Engineer: The target is a META domain-containing protein from Xanthobacter autotrophicus.

Target sequence: MPLTPVGEWLAETIGSGGVLDRIQTTLVLGADGAVSGSGGCNRYSGKAKLSGAALLFGPLSDNRMACAPAVMAQEQKFLLALERTRAWRIDPLRRKLTLVDLTGTELVRFSTR

Starting minibinder: SRAAENAARVLDMYIDIANDDDADDSDLEIALEYLRKAEEDIRDDENFSADDLRRIRKEVRKAERRTKHPRLRAALRRLRRKLRRLERKKQ

Predicted structure:
Amino acid sequence: MPLTPVGEWLAETIGSGGVLDRIQTTLVLGADGAVSGSGGCNRYSGKAKLSGAALLFGPLSDNRMACAPAVMAQEQKFLLALERTRAWRIDPLRRKLTLVDLTGTELVRFSTR
Amino acid sequence: SRAAENAARVLDMYIDIANDDDADDSDLEIALEYLRKAEEDIRDDENFSADDLRRIRKEVRKAERRTKHPRLRAALRRLRRKLRRLERKKQ
């Protein structure tokens, strides 16, 4: 049962919508704050600060490849959601990680990989 | 409102990170970055009422008084002034 957002996560919703079929959008958060994963088209990386329920992503970089417009749009929504993240919550019963903004609004929900 | 309560709670978390006895310069920089982003987050959210903004402003003032970091205090003062302007625009 994950107690912190450190680990590997697979996005199941971004904002109010699901993830495009056959696209894996992922987050890997290391104990040292290292961030990596796939936005669906591009791999991305960066750093985050994690302390208690507080979570703040620093600048994220990607390899800027071109993909289908819908995949690129979803990727941009996902990366923006990471940048808007201010805190996290975990549902231990369902093993879900939720990233939230300043107001507590869900930005992304993940399942364990 | 719930949104205002969440905003105050998140503010307290980031200020506590910077005020921790074991905090380093990177913790202070994170808190400063959060305050810049919070100003934008609050300005862009149409759902905060004047009362919500006053509640958040009061929590910002409390944090301003209790922090031992001059740069953080200055950033909190700037945020408090911005919140007061937004509060007045909503009245």

Analyst: All structures and binding outcomes here are computed predictions, with nothing measured experimentally.

Engineer: What does E33D do in the binder's second helix?

Analyst: It is predicted to stabilize the complex and joins the working design. Glu33 and the shorter Asp33 carry the same charge and both rest against target Leu56, so the contacts don't explain the gain.

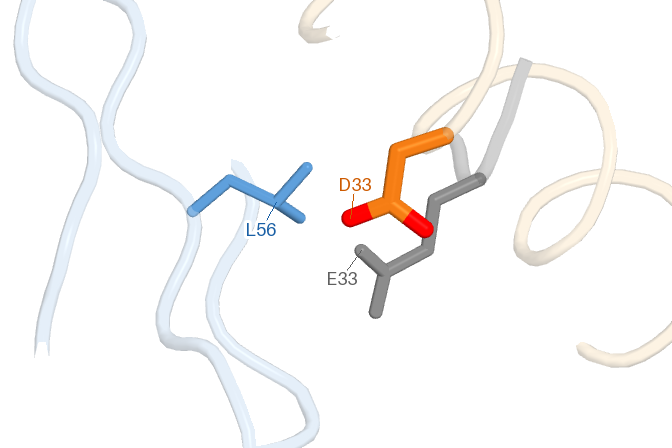
E33D beside target Leu56, with the old side chain gray, the new one orange and target residues blue. Dashes in these pictures mark polar contacts in a single prediction; the text counts only contacts that most of the models share.

Engineer: What about N6F in the first helix, together with Y34N?

Analyst: That mutant is predicted to bind far worse. Phe6 spreads beyond target Thr103 to neighbors including Ala87 and Leu102. Asn34 hydrogen-bonds to target Arg86 and touches Leu56, but gives up the tyrosine's packing against Arg86 and Leu102. Losing that ring may be costly, though either substitution could be responsible.

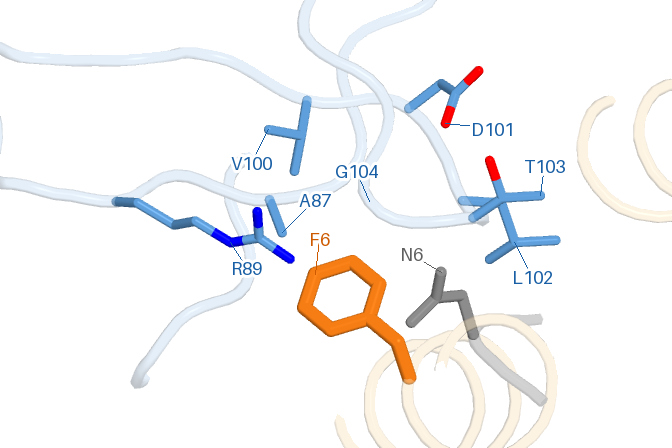
N6F with target Ala87, Arg89 and Val100 through Gly104.

Engineer: And N6L with the loop substitution F48L?

Analyst: The pair is predicted to destabilize the complex greatly. Binder Asn6 and Phe48 both lay against target Thr103, but the mutant cannot be placed reliably, so its contacts offer no explanation.

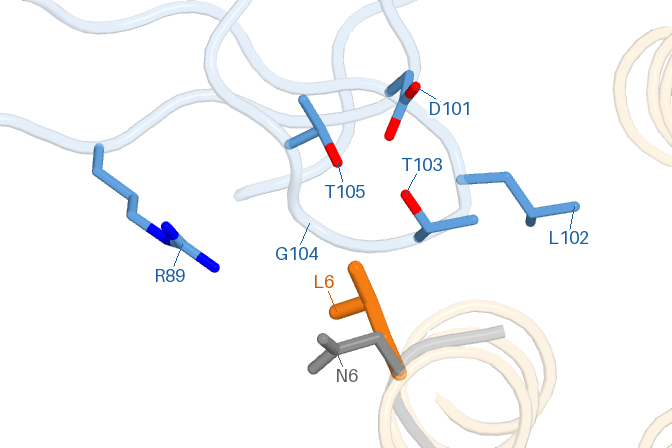
N6L laid onto the earlier pose, with target Arg89 and Asp101 through Thr105.

Engineer: How do D33W and A38G fare in the second helix?

Analyst: Predicted binding is much worse. The binder sits differently, with Trp33 on target Phe57, Gly58 and Pro59 instead of Leu56, while Gly38 loses alanine's faint touch on target Leu102. The bulky ring may displace the binder, or glycine may loosen the helix.

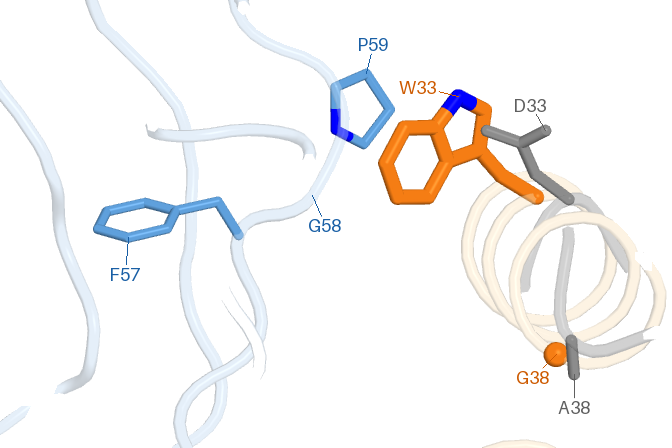
D33W and A38G with target Phe57, Gly58 and Pro59, the old binder laid onto the new pose.

Engineer: Suppose that helix takes Y34F and K37R.

Analyst: Together they are predicted to stabilize the complex greatly, and both enter the working design. Phe34 keeps the packing on target Arg86 and Leu102 without the hydroxyl. Arg37 retains lysine's hydrogen bond to the target's Phe57 backbone and adds contact with Leu56. That broader packing may outweigh the positive charge it holds near target Arg86, but the credit belongs to the pair.

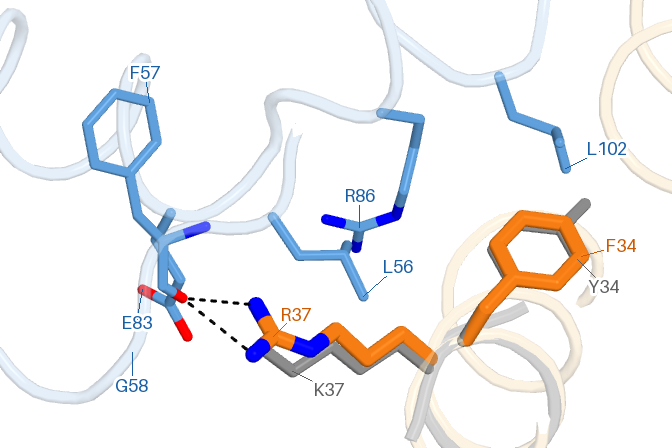
Y34F and K37R with target Leu56, Phe57, Glu83, Arg86 and Leu102.

Engineer: Does K89E in the fourth helix change anything?

Analyst: Predicted binding is about the same, and it is not kept. Neither side chain makes lasting contact with the target, which probably explains why reversing the charge matters so little.

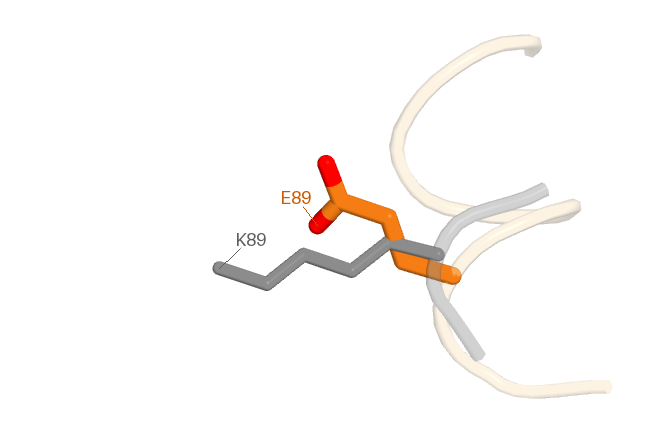
K89E, with no target residue close enough to draw.

Engineer: What happens with A7F and S26E, in the first and second helices?

Analyst: The mutant is predicted to bind worse. Phe7 still touches target Leu102, but the backbone hydrogen bond between them disappears, as does binder Ile42's contact there. Glu26 loses serine's slight contact with target Lys49. A small residue at 7 may let the backbones approach, though A7F is not tested alone.

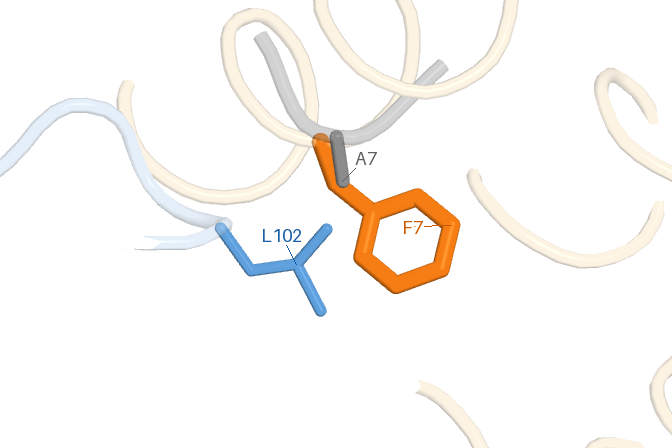
A7F beside target Leu102.

Engineer: How about A3R in the first helix, plus D21P in a loop?

Analyst: Predicted stability hardly moves, so neither is retained. Arg3 leans on target Thr103 as alanine did, and binder position 21 stays off the interface. Binder Asn6 gains a hydrogen bond to target Arg89, and binder Asp33 a salt bridge to Lys49, without evident benefit.

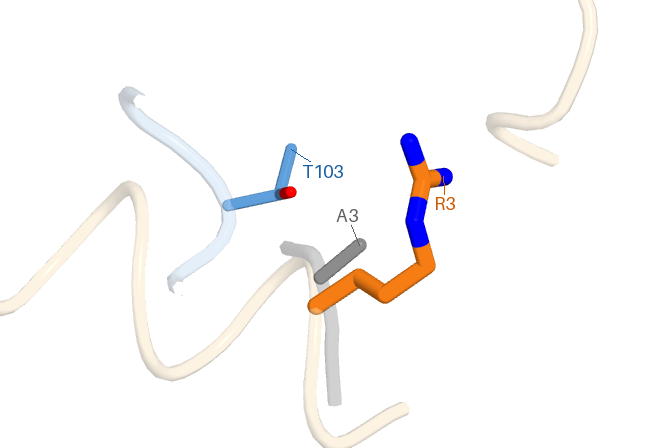
A3R beside target Thr103.

Engineer: What if F34I is combined with R37K?

Analyst: The complex is predicted to be strongly destabilized. Ile34 touches target Leu56 instead of Arg86 and Leu102, while Lys37 loses arginine's contact with Leu56 and its bond to the Phe57 backbone. Earlier designs tolerated lysine here, so I suspect the missing ring: a branched isoleucine may not span the same surface.

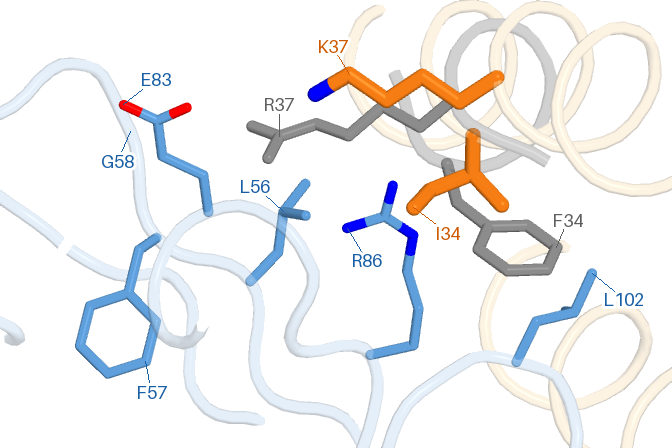
F34I and R37K with target Leu56, Phe57, Glu83, Arg86 and Leu102.

Engineer: And F34K alone?

Analyst: It is predicted to bind far worse. Lys34 forms a salt bridge with target Glu83, but replaces the packing on Arg86 and Leu102 with a like charge near Arg86. The binder shifts, and its Asn6 and Ala7 lose their hydrogen bonds to target Leu102. A salt bridge apparently cannot replace the aromatic ring.

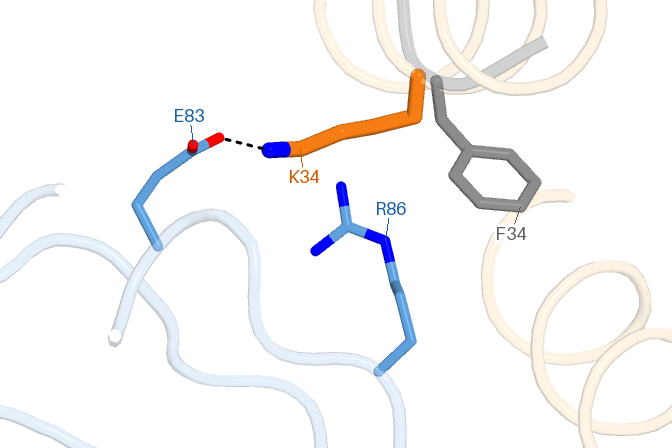
F34K with target Glu83 and Arg86, the old binder laid onto the new pose.

Engineer: What does Y14L do in the first helix?

Analyst: It is predicted to destabilize the complex severely. Tyr14 packed against target Ala54 and Leu56 and hydrogen-bonded to the backbones of Leu55 and Arg86. Leu14 only grazes target Ser51 and Ala54, and binder Ala7's backbone bond also goes. Leucine has neither the reach nor the polar tip, which likely removes an anchor.

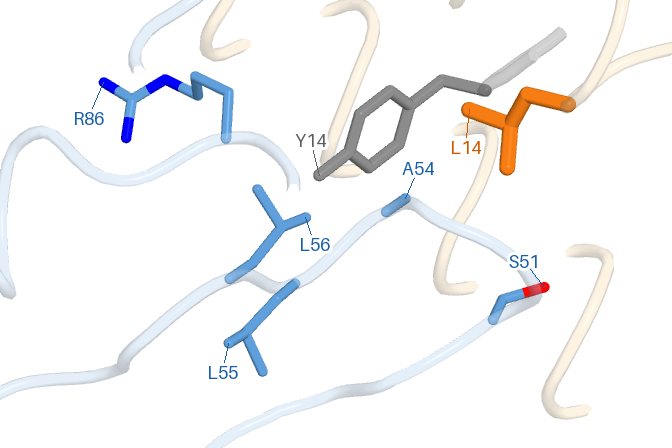
Y14L with target Ser51, Ala54, Leu55, Leu56 and Arg86.

Engineer: What about N6S?

Analyst: Predicted binding is essentially unchanged, so asparagine stays. Ser6 keeps the hydrogen bond to the target's Leu102 backbone and adds bonds to those of Thr103 and Gly104. Either small polar residue seems to suit this loop's available backbone groups.

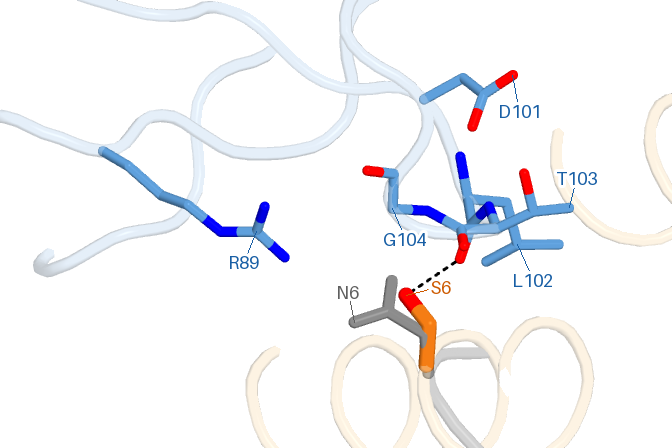
N6S with target Arg89 and Asp101 through Gly104.

Engineer: How does R9Q in the first helix do with I30R in the second?

Analyst: That mutant is predicted to bind much worse. Gln9 removes a positive charge near target Arg89, which ought to help, but Arg30 loses isoleucine's packing on target Lys49. Binder Asn6 and Asp41 also lose their contacts with target Leu102. Arginine may be unwelcome beside Lys49, although the pairing leaves that uncertain.

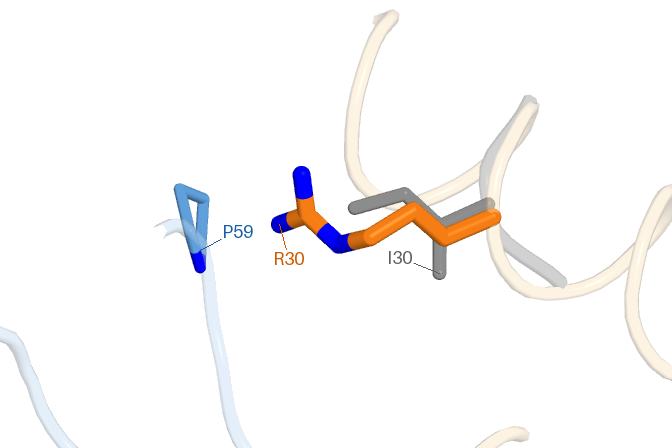
I30R with target Pro59, the old binder laid onto the new pose.

Engineer: And D41E in the second helix, with F48Y?

Analyst: They are predicted to destabilize the complex. Glu41 preserves the salt bridge to target Arg86 but loses aspartate's contact with Leu102, while Tyr48 rests on target Thr103 as phenylalanine did. The shorter acid may fit better, or the added hydroxyl may interfere.

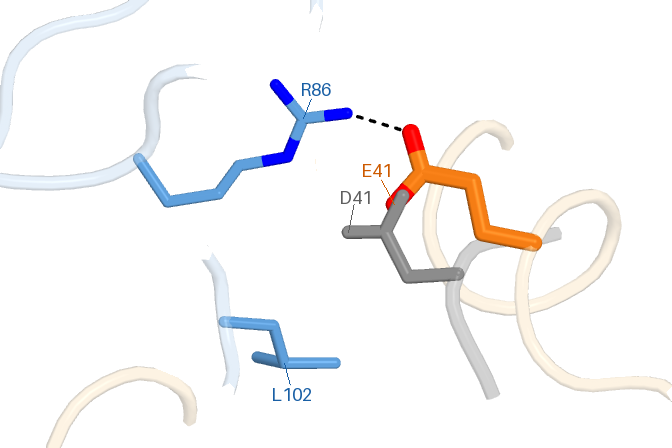
D41E with target Arg86 and Leu102.

Engineer: What comes of I30M?

Analyst: It is predicted to bind better and joins the working design. Ile30 touched only target Lys49, whereas Met30 also reaches Leu50, Ser51, Ala54 and Leu56. Binder Tyr14 gains packing on target Arg86 too. A long, flexible, uncharged side chain plausibly follows this strand surface more closely.

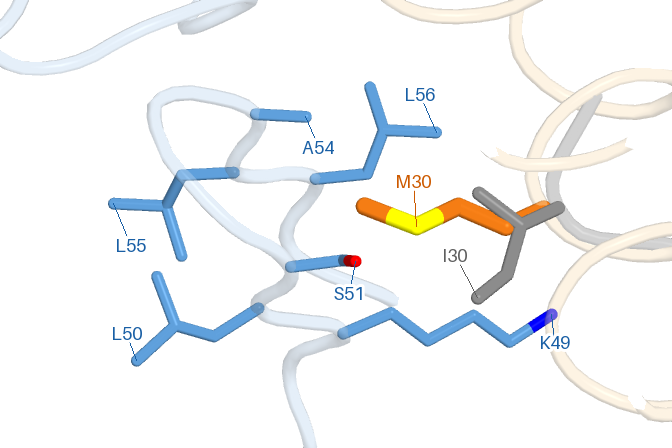
I30M with target Lys49, Leu50, Ser51, Ala54, Leu55 and Leu56.

Engineer: What about N6K with D41R?

Analyst: The model predicts far worse binding. Lys6 still touches target Gly104 but loses the hydrogen bond to Leu102, and binder Ala7's backbone bond moves to Thr103. Arg41 trades the salt bridge with target Arg86 for a like charge near Arg84. Added positive charge probably suits this arginine-rich surface poorly, though the substitutions cannot be separated.

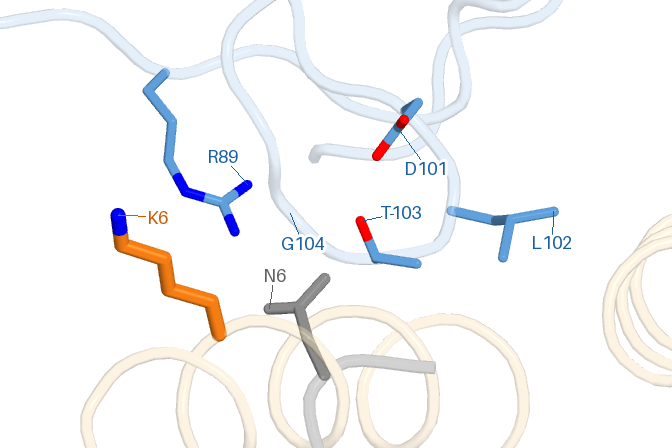
N6K with target Arg89 and Asp101 through Gly104.

Engineer: And A3L with Y14H?

Analyst: This pair is predicted to destabilize the complex. Leu3 keeps alanine's contact with target Thr103. His14 still packs on target Ala54 and Leu56 and bonds to the Arg86 backbone, but loses the Leu55 bond and the packing on Arg86. Binder Asn6 and Ala7 also lose their bonds to target Leu102. Since position 3 tolerated arginine, the smaller ring at 14 is the likelier cause.

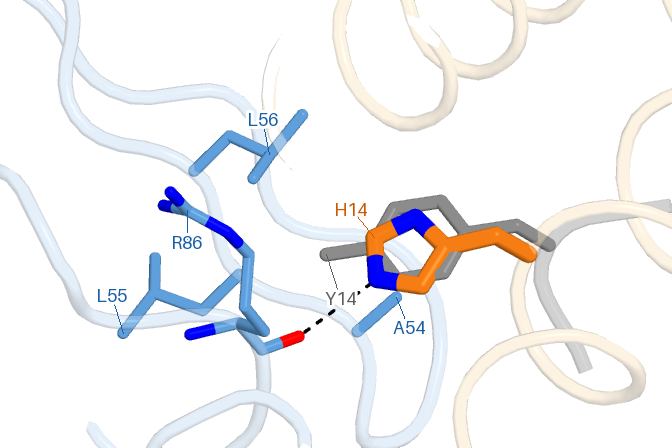
Y14H with target Ala54, Leu55, Leu56 and Arg86.

Engineer: Which design is best overall?

Analyst: The one carrying I30M, E33D, Y34F and K37R. It is predicted to bind far better than the starting design, with a confidently modelled interface.

Final sequence: SRAAENAARVLDMYIDIANDDDADDSDLEMALDFLRRAEEDIRDDENFSADDLRRIRKEVRKAERRTKHPRLRAALRRLRRKLRRLERKKQ

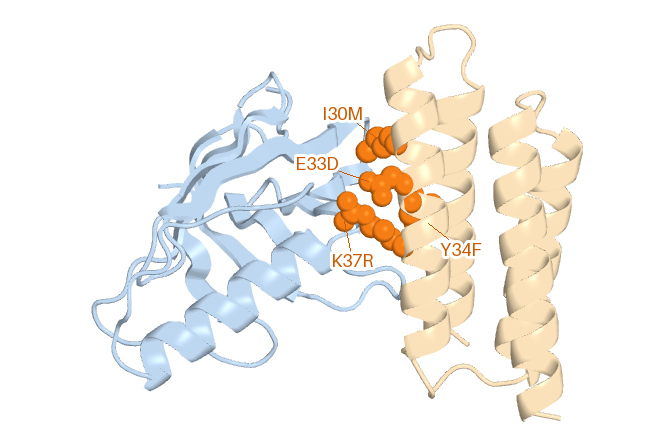
The final complex, with the target pale blue, the binder pale orange and side chains that differ from the start as orange spheres.

Engineer: What does this target want from a binder?

Analyst: The predictions favor aromatic anchors: tyrosine at binder position 14, bonding to the target's Leu55 and Arg86 backbones, and phenylalanine at 34, covering Arg86 and Leu102. They also favor methionine at 30 along the target's strands and aspartate at 33 beside Leu56.

With less certainty, because these positions change in pairs, they favor arginine at 37 reaching the target's Phe57 backbone, aspartate at 41 pairing with Arg86, and phenylalanine at 48 against Thr103. Near the target's Leu102 loop, they prefer asparagine or serine at 6 and alanine at 7. Binder positions 3, 21 and 89 appear tolerant.

The changes to avoid are losing either aromatic anchor and, more tentatively, adding bulk at 6, 7 or 33 or positive charge at 30 or 41. An extra hydrogen bond or salt bridge does not by itself improve predicted binding.